A binder for this site had to cover exposed hydrophobic side chains on helices and strands while accommodating the charged and polar groups scattered among them. The target was a DUF3284 domain-containing protein from Faecalibaculum, and the binder an 80-residue helical miniprotein. All structures and outcomes here were computed, not measured.

Target sequence: MVKASRVMNVPAQALFDMLIESVIYDIKQSTGKTVRPANFKKGTNYRKRIKTNAKGQKGVSVKVTVTELESPRIYEAKFEGGNDSYTVIRYEIEQLSEEGDEDGDYIRVTYTEDYNDVSKMAKPVRGFQKLIAKNNFKRTLKGMEESVKENMKLKEERAAEKKENAKNGDSSSDGE

Starting binder: DPPMFADYSFDESLELILYLEKKYPKEDQKLFKEYLEKELIPSGDKKAMESLAHFFIRRELTIGPIREWLRKKFGKKGKR

Co-folded model of the target and the binder:
Amino acid sequence: MVKASRVMNVPAQALFDMLIESVIYDIKQSTGKTVRPANFKKGTNYRKRIKTNAKGQKGVSVKVTVTELESPRIYEAKFEGGNDSYTVIRYEIEQLSEEGDEDGDYIRVTYTEDYNDVSKMAKPVRGFQKLIAKNNFKRTLKGMEESVKENMKLKEERAAEKKENAKNGDSSSDGE
Amino acid sequence: DPPMFADYSFDESLELILYLEKKYPKEDQKLFKEYLEKELIPSGDKKAMESLAHFFIRRELTIGPIREWLRKKFGKKGKR
Repeated sequence: MVKASRVMNVPAQALFDMLIESVIYDIKQSTGKTVRPANFKKGTNYRKRIKTNAKGQKGVSVKVTVTELESPRIYEAKFEGGNDSYTVIRYEIEQLSEEGDEDGDYIRVTYTEDYNDVSKMAKPVRGFQKLIAKNNFKRTLKGMEESVKENMKLKEERAAEKKENAKNGDSSSDGE
Repeated sequence: DPPMFADYSFDESLELILYLEKKYPKEDQKLFKEYLEKELIPSGDKKAMESLAHFFIRRELTIGPIREWLRKKFGKKGKR
């Protein structure tokens, strides 16, 4: 099992929505199908292929199943390969701040990964893999927080533009 | 396409690792290269090389999608 956590200064729902958008994007890239968020549910599944060489003639194919989905707290998926092998990933979002907190929204995001065949890994490689995986997870969590903050900034900019445009139009409609 | 834990030859595993590691930051690639050149390649250990190949496949399946989504969405505006 591999585990990483990060405390983030963003709303839980904003982070969760971005996470689900990334999965829907993955479904689109894997199958060509567009899944609306409202239809993304526990039990949603698709087949995913990745390329394993530059020529694209080699690859791996797995079935991905959403095994838990509880907005804005839990996303869990199972990746099933051949030989009864699987990997389970889980994101858990814990609310740390209370409503009305002056410091804003604070959450703890925990990513875990569990394997049914971890005992078959070569012993000398296991430590190296664990370190690299943990660093990779930490960087990904940081990237997610930064992306949510950037999206929120863009939304504020667009809302300010619309408010200014409506204000100009509203004063115009009153002048007969 | 083979399953996630297919039986790869030593050379197949190495080719796969060299392809997939390109998706990591340069500092990570340096660590991978050092480990491969100093430990795994000299060993000739097919099982150890295959285990590392399976590790990279798993990373692409699990973290890869959000990493790629973030890169495409924000690649011009931010670092990855």

Each candidate carried two swaps and was compared with the reference, the best design up to that point. Swapped residues belong to the binder, and their contact partners to the target.

The first candidate combined Y24N, at a loop residue that grazed I132, N136 and R139, with L61F, at a helix 3 leucine nestled among K48, I50, V62 and F79. With these changes, predicted affinity held steady. The phenylalanine added V60 and S61, suggesting room for a ring but no need for one.

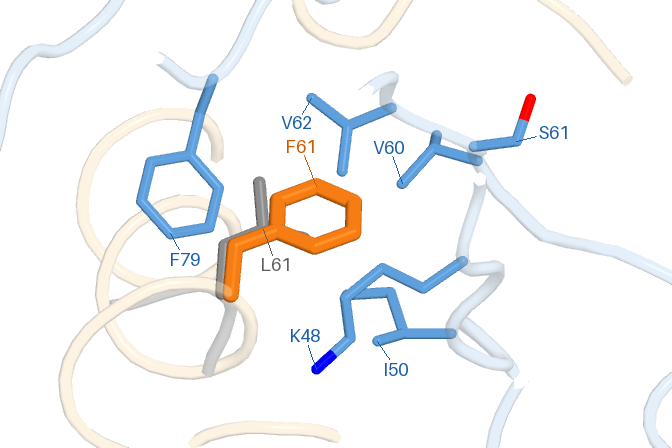
Binder swap L61F (old side chain gray, new orange) is shown with target K48, I50, V62 and F79 (blue). Here and below, any dashes link polar atoms that lie close in one sampled model; the discussion ignores those that don't recur across predictions.

P3V replaced a loop proline resting against G82, and E12Q a helix 1 glutamate with no lasting partner. Calculations indicated that the pair was neutral toward complex formation. Q12 reached Q57, but binder D1 lost its salt bridge to R49, perhaps an even trade.

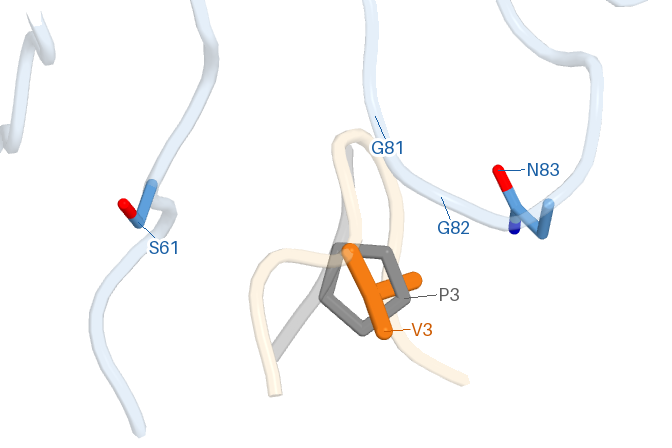
P3V is shown with target S61, G81, G82 and N83.

F5N altered a loop residue lying against S85 and D117, and I63M a helix 3 residue touching Y111, F137 and T140. Together they were predicted to benefit binding, and this candidate became the reference. M63 kept the same neighbors, while N5 hydrogen-bonded to N83, S85 and D117. That polar patch may prefer a side chain capable of hydrogen bonding, although neither swap was tried alone.

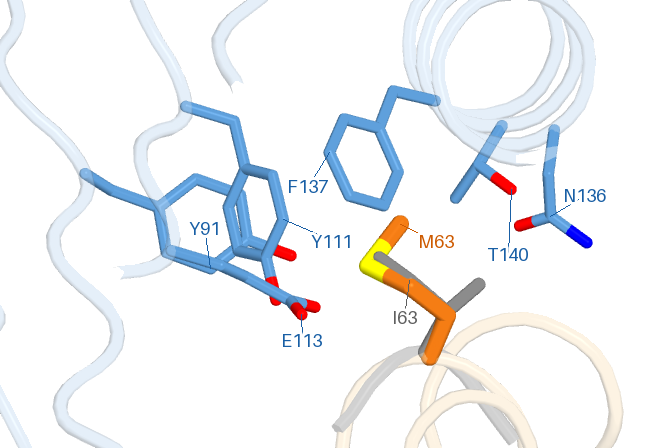
I63M is shown with target Y111, F137 and T140.

D7Q changed a loop aspartate that brushed K120, and K72Q a helix 3 lysine hydrogen-bonded to Y25. Modelled affinity probably stayed level with the reference. Q7 had no regular partner and Q72 only skimmed Y25, so both charges appeared dispensable.

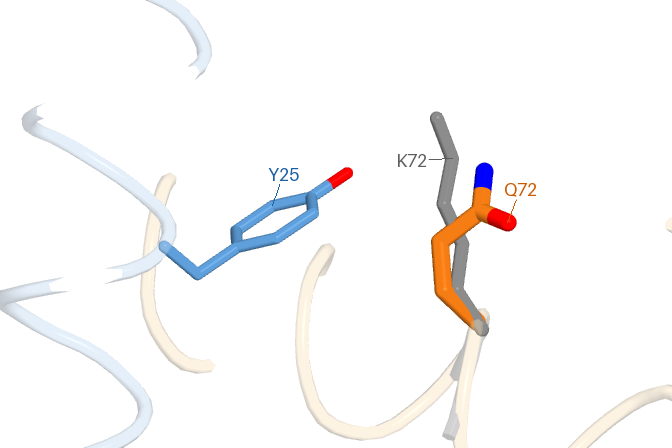
K72Q is shown with target Y25.

L16I reshaped a helix 1 contact with T52, while R67N replaced a helix 3 arginine that hydrogen-bonded to N136 and leaned on T140. Introduced into the reference, they produced a predicted gain in binding, and both were carried forward. I16 still touched T52, now joined by binder I57, and N67 hydrogen-bonded to T140. The compact amide may have fitted better against the target helix, but the credit belonged to the pair.

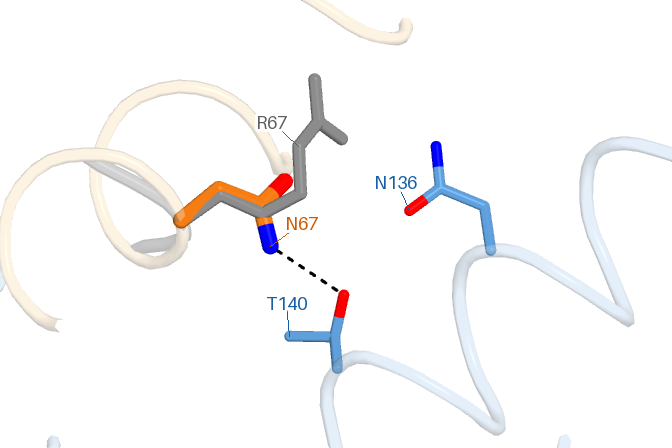
R67N is shown with target N136 and T140.

In helix 2, D28N changed the salt-bridge partner of R139, and Y35E a tyrosine that covered V125 and F128 and hydrogen-bonded to the P124 backbone. With the binder so modified, predicted affinity fell. The bridge disappeared, and E35 retained only F128. Either the lost charge pair or a carboxylate on a hydrophobic surface could have been responsible.

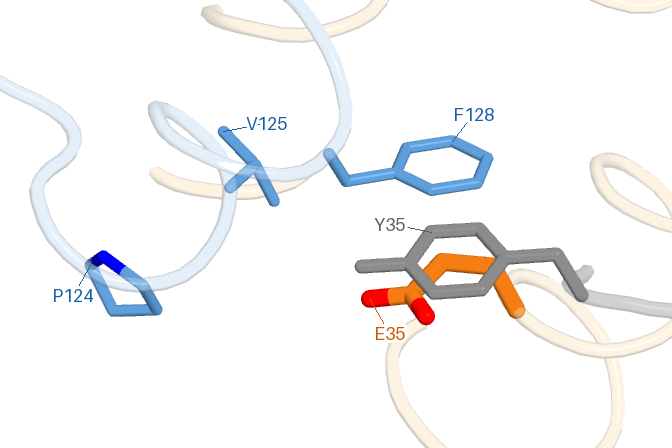
Y35E is shown with target P124, V125 and F128.

P3H replaced the proline, now beside G81 and N83, while I16L restored leucine next to T52. The calculations found little effect on complex formation. H3 gained a hydrogen bond to N83 as binder N5 lost one to D117, possibly cancelling out. L16 still met T52, and the reference kept I16.

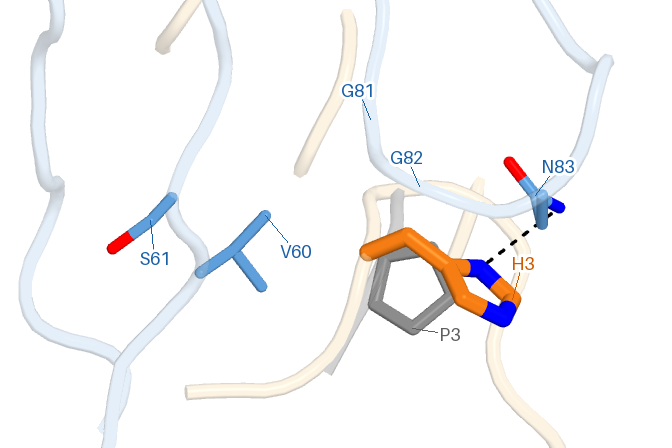
P3H is shown with target G81, G82 and N83.

L40V shortened a helix 2 residue touching V125, and A48V enlarged a helix 3 residue just within reach of A122 and V125. The pair was likely neutral for modelled binding. V40 withdrew from the target while V48 settled against A122, apparently exchanging one small contact for another.

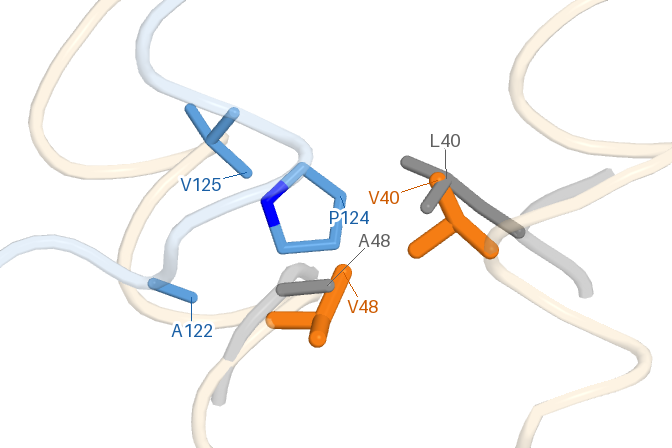
A48V and L40V are shown with target A122, P124 and V125.

I66E and F74E changed helix 3, where the isoleucine met S22, T140 and M144 and the phenylalanine lay on S147 and N151. This candidate's computed affinity probably sank below the reference. E66 hydrogen-bonded to Y91 but left S22 and M144, and E74 made no lasting contact. One hydrogen bond presumably could not repay the lost packing and the cost of stripping water from a charge.

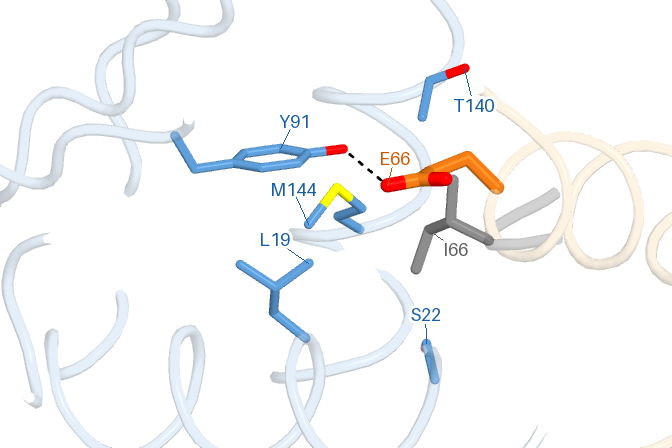
I66E is shown with target S22, Y91, T140 and M144.

N5Y replaced the asparagine bonded to N83, S85 and D117, and W69F a helix 3 tryptophan spanning M18, E21, S22 and Y25. They produced no net change in predicted binding. Y5 stayed against S85 and hydrogen-bonded to T87, while F69 gave up only M18. Each replacement seemed to preserve the essential chemistry, a polar group at one position and a ring at the other.

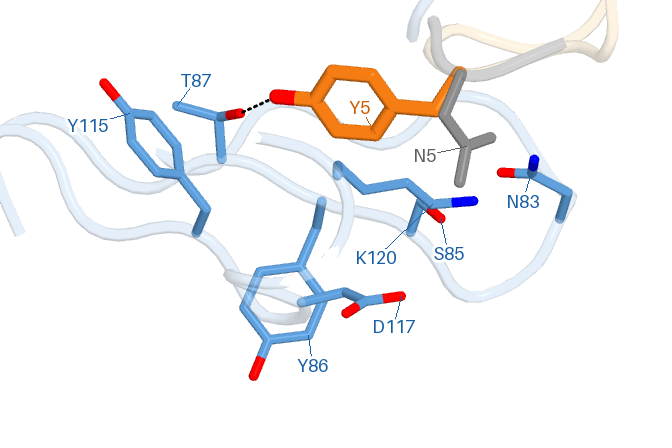
N5Y is shown with target N83, S85, T87 and D117.

L61E put an acid where leucine contacted K48, I50, V62 and F79, and L70M changed a helix 3 neighbor of M18 and M144. Predicted affinity held steady. E61 kept most of the leucine's partners, and M70 lay along G143, M144 and S147. Glutamate's methylene groups may have supplied the packing, with target K48 nearby to temper the charge.

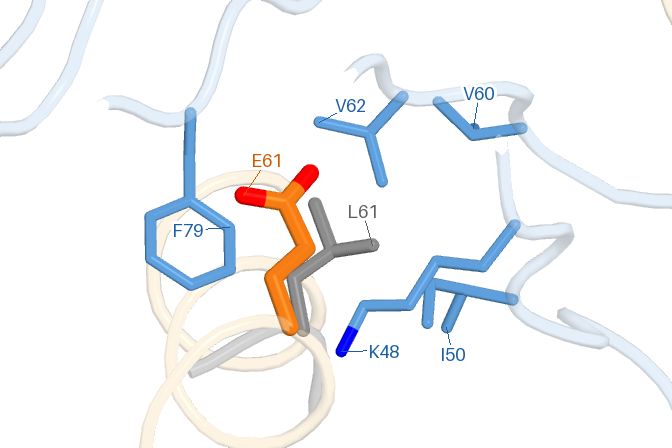
L61E is shown with target K48, I50, V62 and F79.

D28P replaced the aspartate paired with R139, and A48L the alanine that grazed A122 and V125. Calculations indicated that these swaps strongly disfavored complex formation. The salt bridge vanished, L48 met P124, and binder L31 and F32 lost contact with F128 and I132, respectively. Proline lacks a backbone amide hydrogen and may have distorted helix 2, though the bulkier leucine could also have contributed.

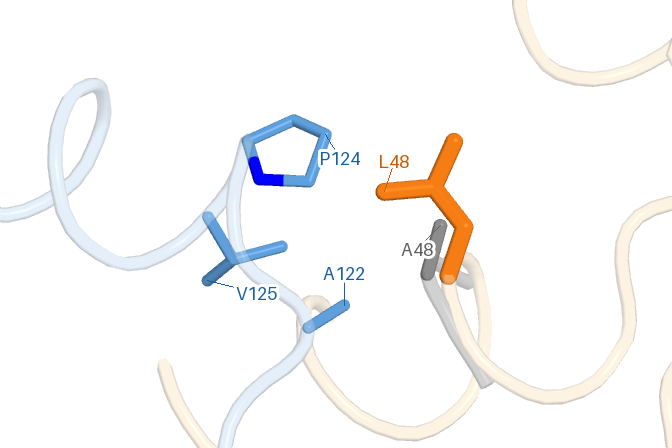
A48L is shown with target A122, P124 and V125.

D1F changed the terminal residue salt-bridged to R49, and S51N a helix 3 serine hydrogen-bonded to A122 and Q129. The combination was likely neutral for predicted binding. F1 lay along R49 and K58 through S61, while N51 touched M121 and kept its backbone bond to Q129. New packing may have offset the lost polar interactions.

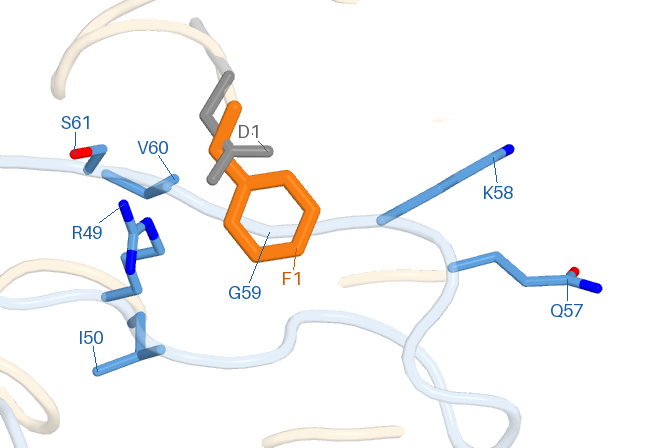
D1F is shown with target R49, K58, G59, V60 and S61.

M4L altered a loop residue touching V62, F79 and Y86, and R58W a helix 3 residue resting on Y115. Computed affinity probably stayed level with the reference. L4 lost F79, whereas W58 held Y115 and added M121, suggesting that both sites accepted other shapes of nonpolar surface.

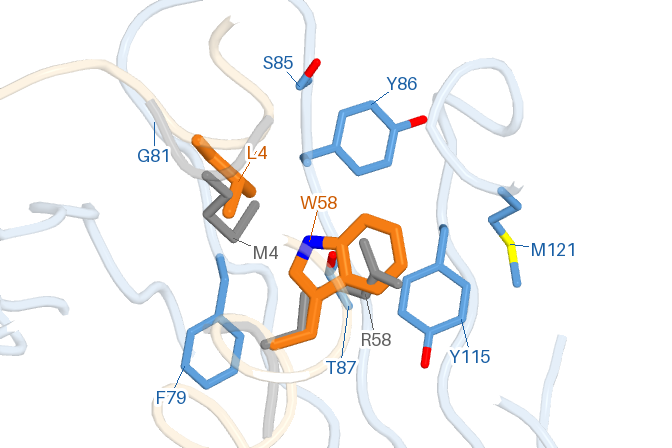
M4L and R58W are shown with target F79, Y86, Y115 and M121.

Y19L replaced a helix 1 ring lying along K51, T52, N53 and A54, and L61F revisited the leucine beside I50, V62 and F79. Introduced into the reference, they left predicted binding about the same. Binder L19 lost K51 and F61 again added V60 and S61, consistent with neither site demanding an exact fit.

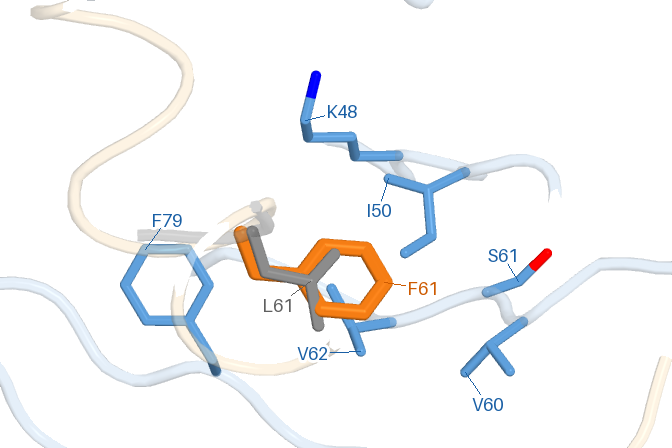
L61F is shown with target K48, I50, V60, S61, V62 and F79.

Y19A trimmed that same ring, while R59L replaced a helix 3 arginine that salt-bridged E113, hydrogen-bonded to Y115 and touched F137. Modelled affinity held steady. A19 retained only N53, and L59 sat against A133 and F137. The contacts did not explain why these losses cost so little.

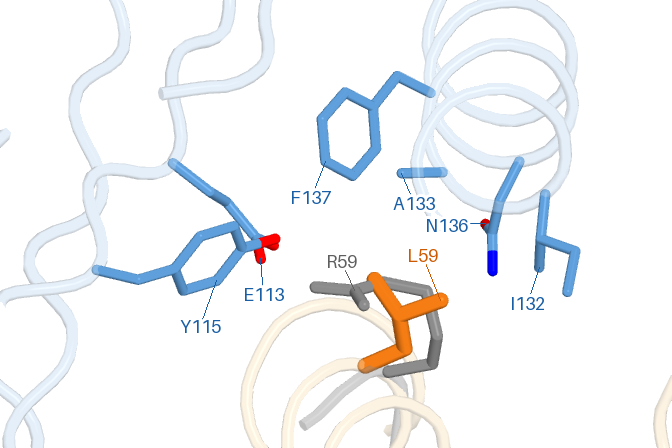
R59L is shown with target E113, Y115, A133 and F137.

P2Y changed a loop proline skimming G59, V60 and S61, and Y19F removed the hydroxyl from the ring beside K51 through A54. The pair was calculated to be neutral toward complex formation. F19 kept the tyrosine's partners, implying little role for the hydroxyl. Y2 touched K58 and formed backbone hydrogen bonds with G59 and S61, perhaps balanced by binder D1 loosening its hold on V60 and S61.

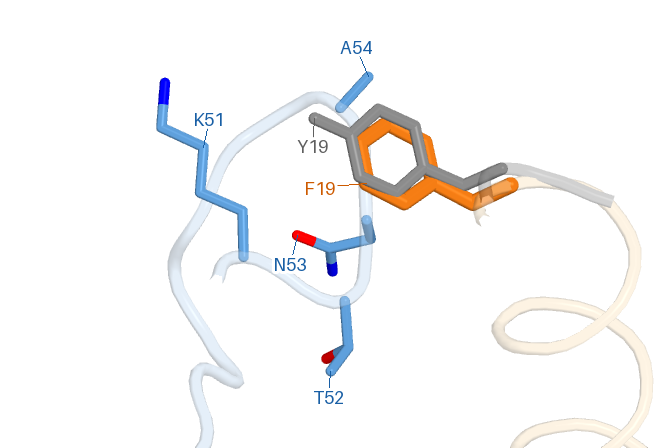
Y19F is shown with target K51, T52, N53 and A54.

The best design overall carried F5N, I63M, L16I and R67N, and was predicted to bind far better than the start, with a confidently modelled interface.

Final binder: DPPMNADYSFDESLEIILYLEKKYPKEDQKLFKEYLEKELIPSGDKKAMESLAHFFIRRELTMGPINEWLRKKFGKKGKR

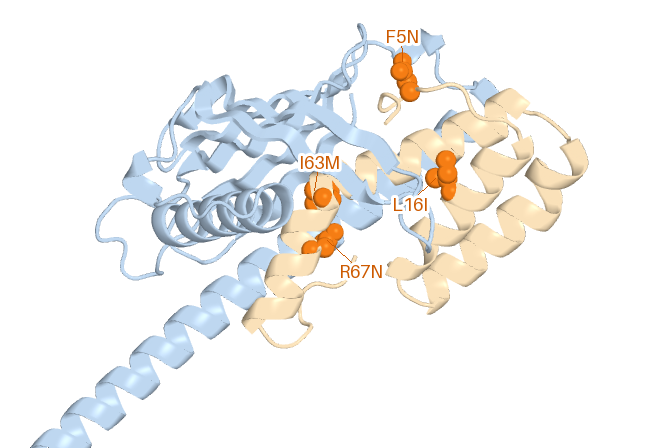
The final complex is shown with the target pale blue, the binder pale orange and the side chains that differ from the start as orange spheres.

The predictions favored a binder whose helix 3 laid hydrophobic side chains, including F55, M63, I66, W69 and F74, against the target's helices. On helix 2, they favored an acidic D28 facing target R139 and aromatic F32 and Y35 covering target F128. Compact hydrogen-bonding side chains suited binder positions 5 and 67, although each arrived with a second swap and tyrosine was also tolerated at 5. Binder positions 19 and 61 accepted varied chemistry despite their broad contacts. The combinations to avoid, on these predictions, were acids at binder positions 66 and 74, and loss of D28 alongside an acid at 35. Least favored of all was proline at 28 together with leucine at 48.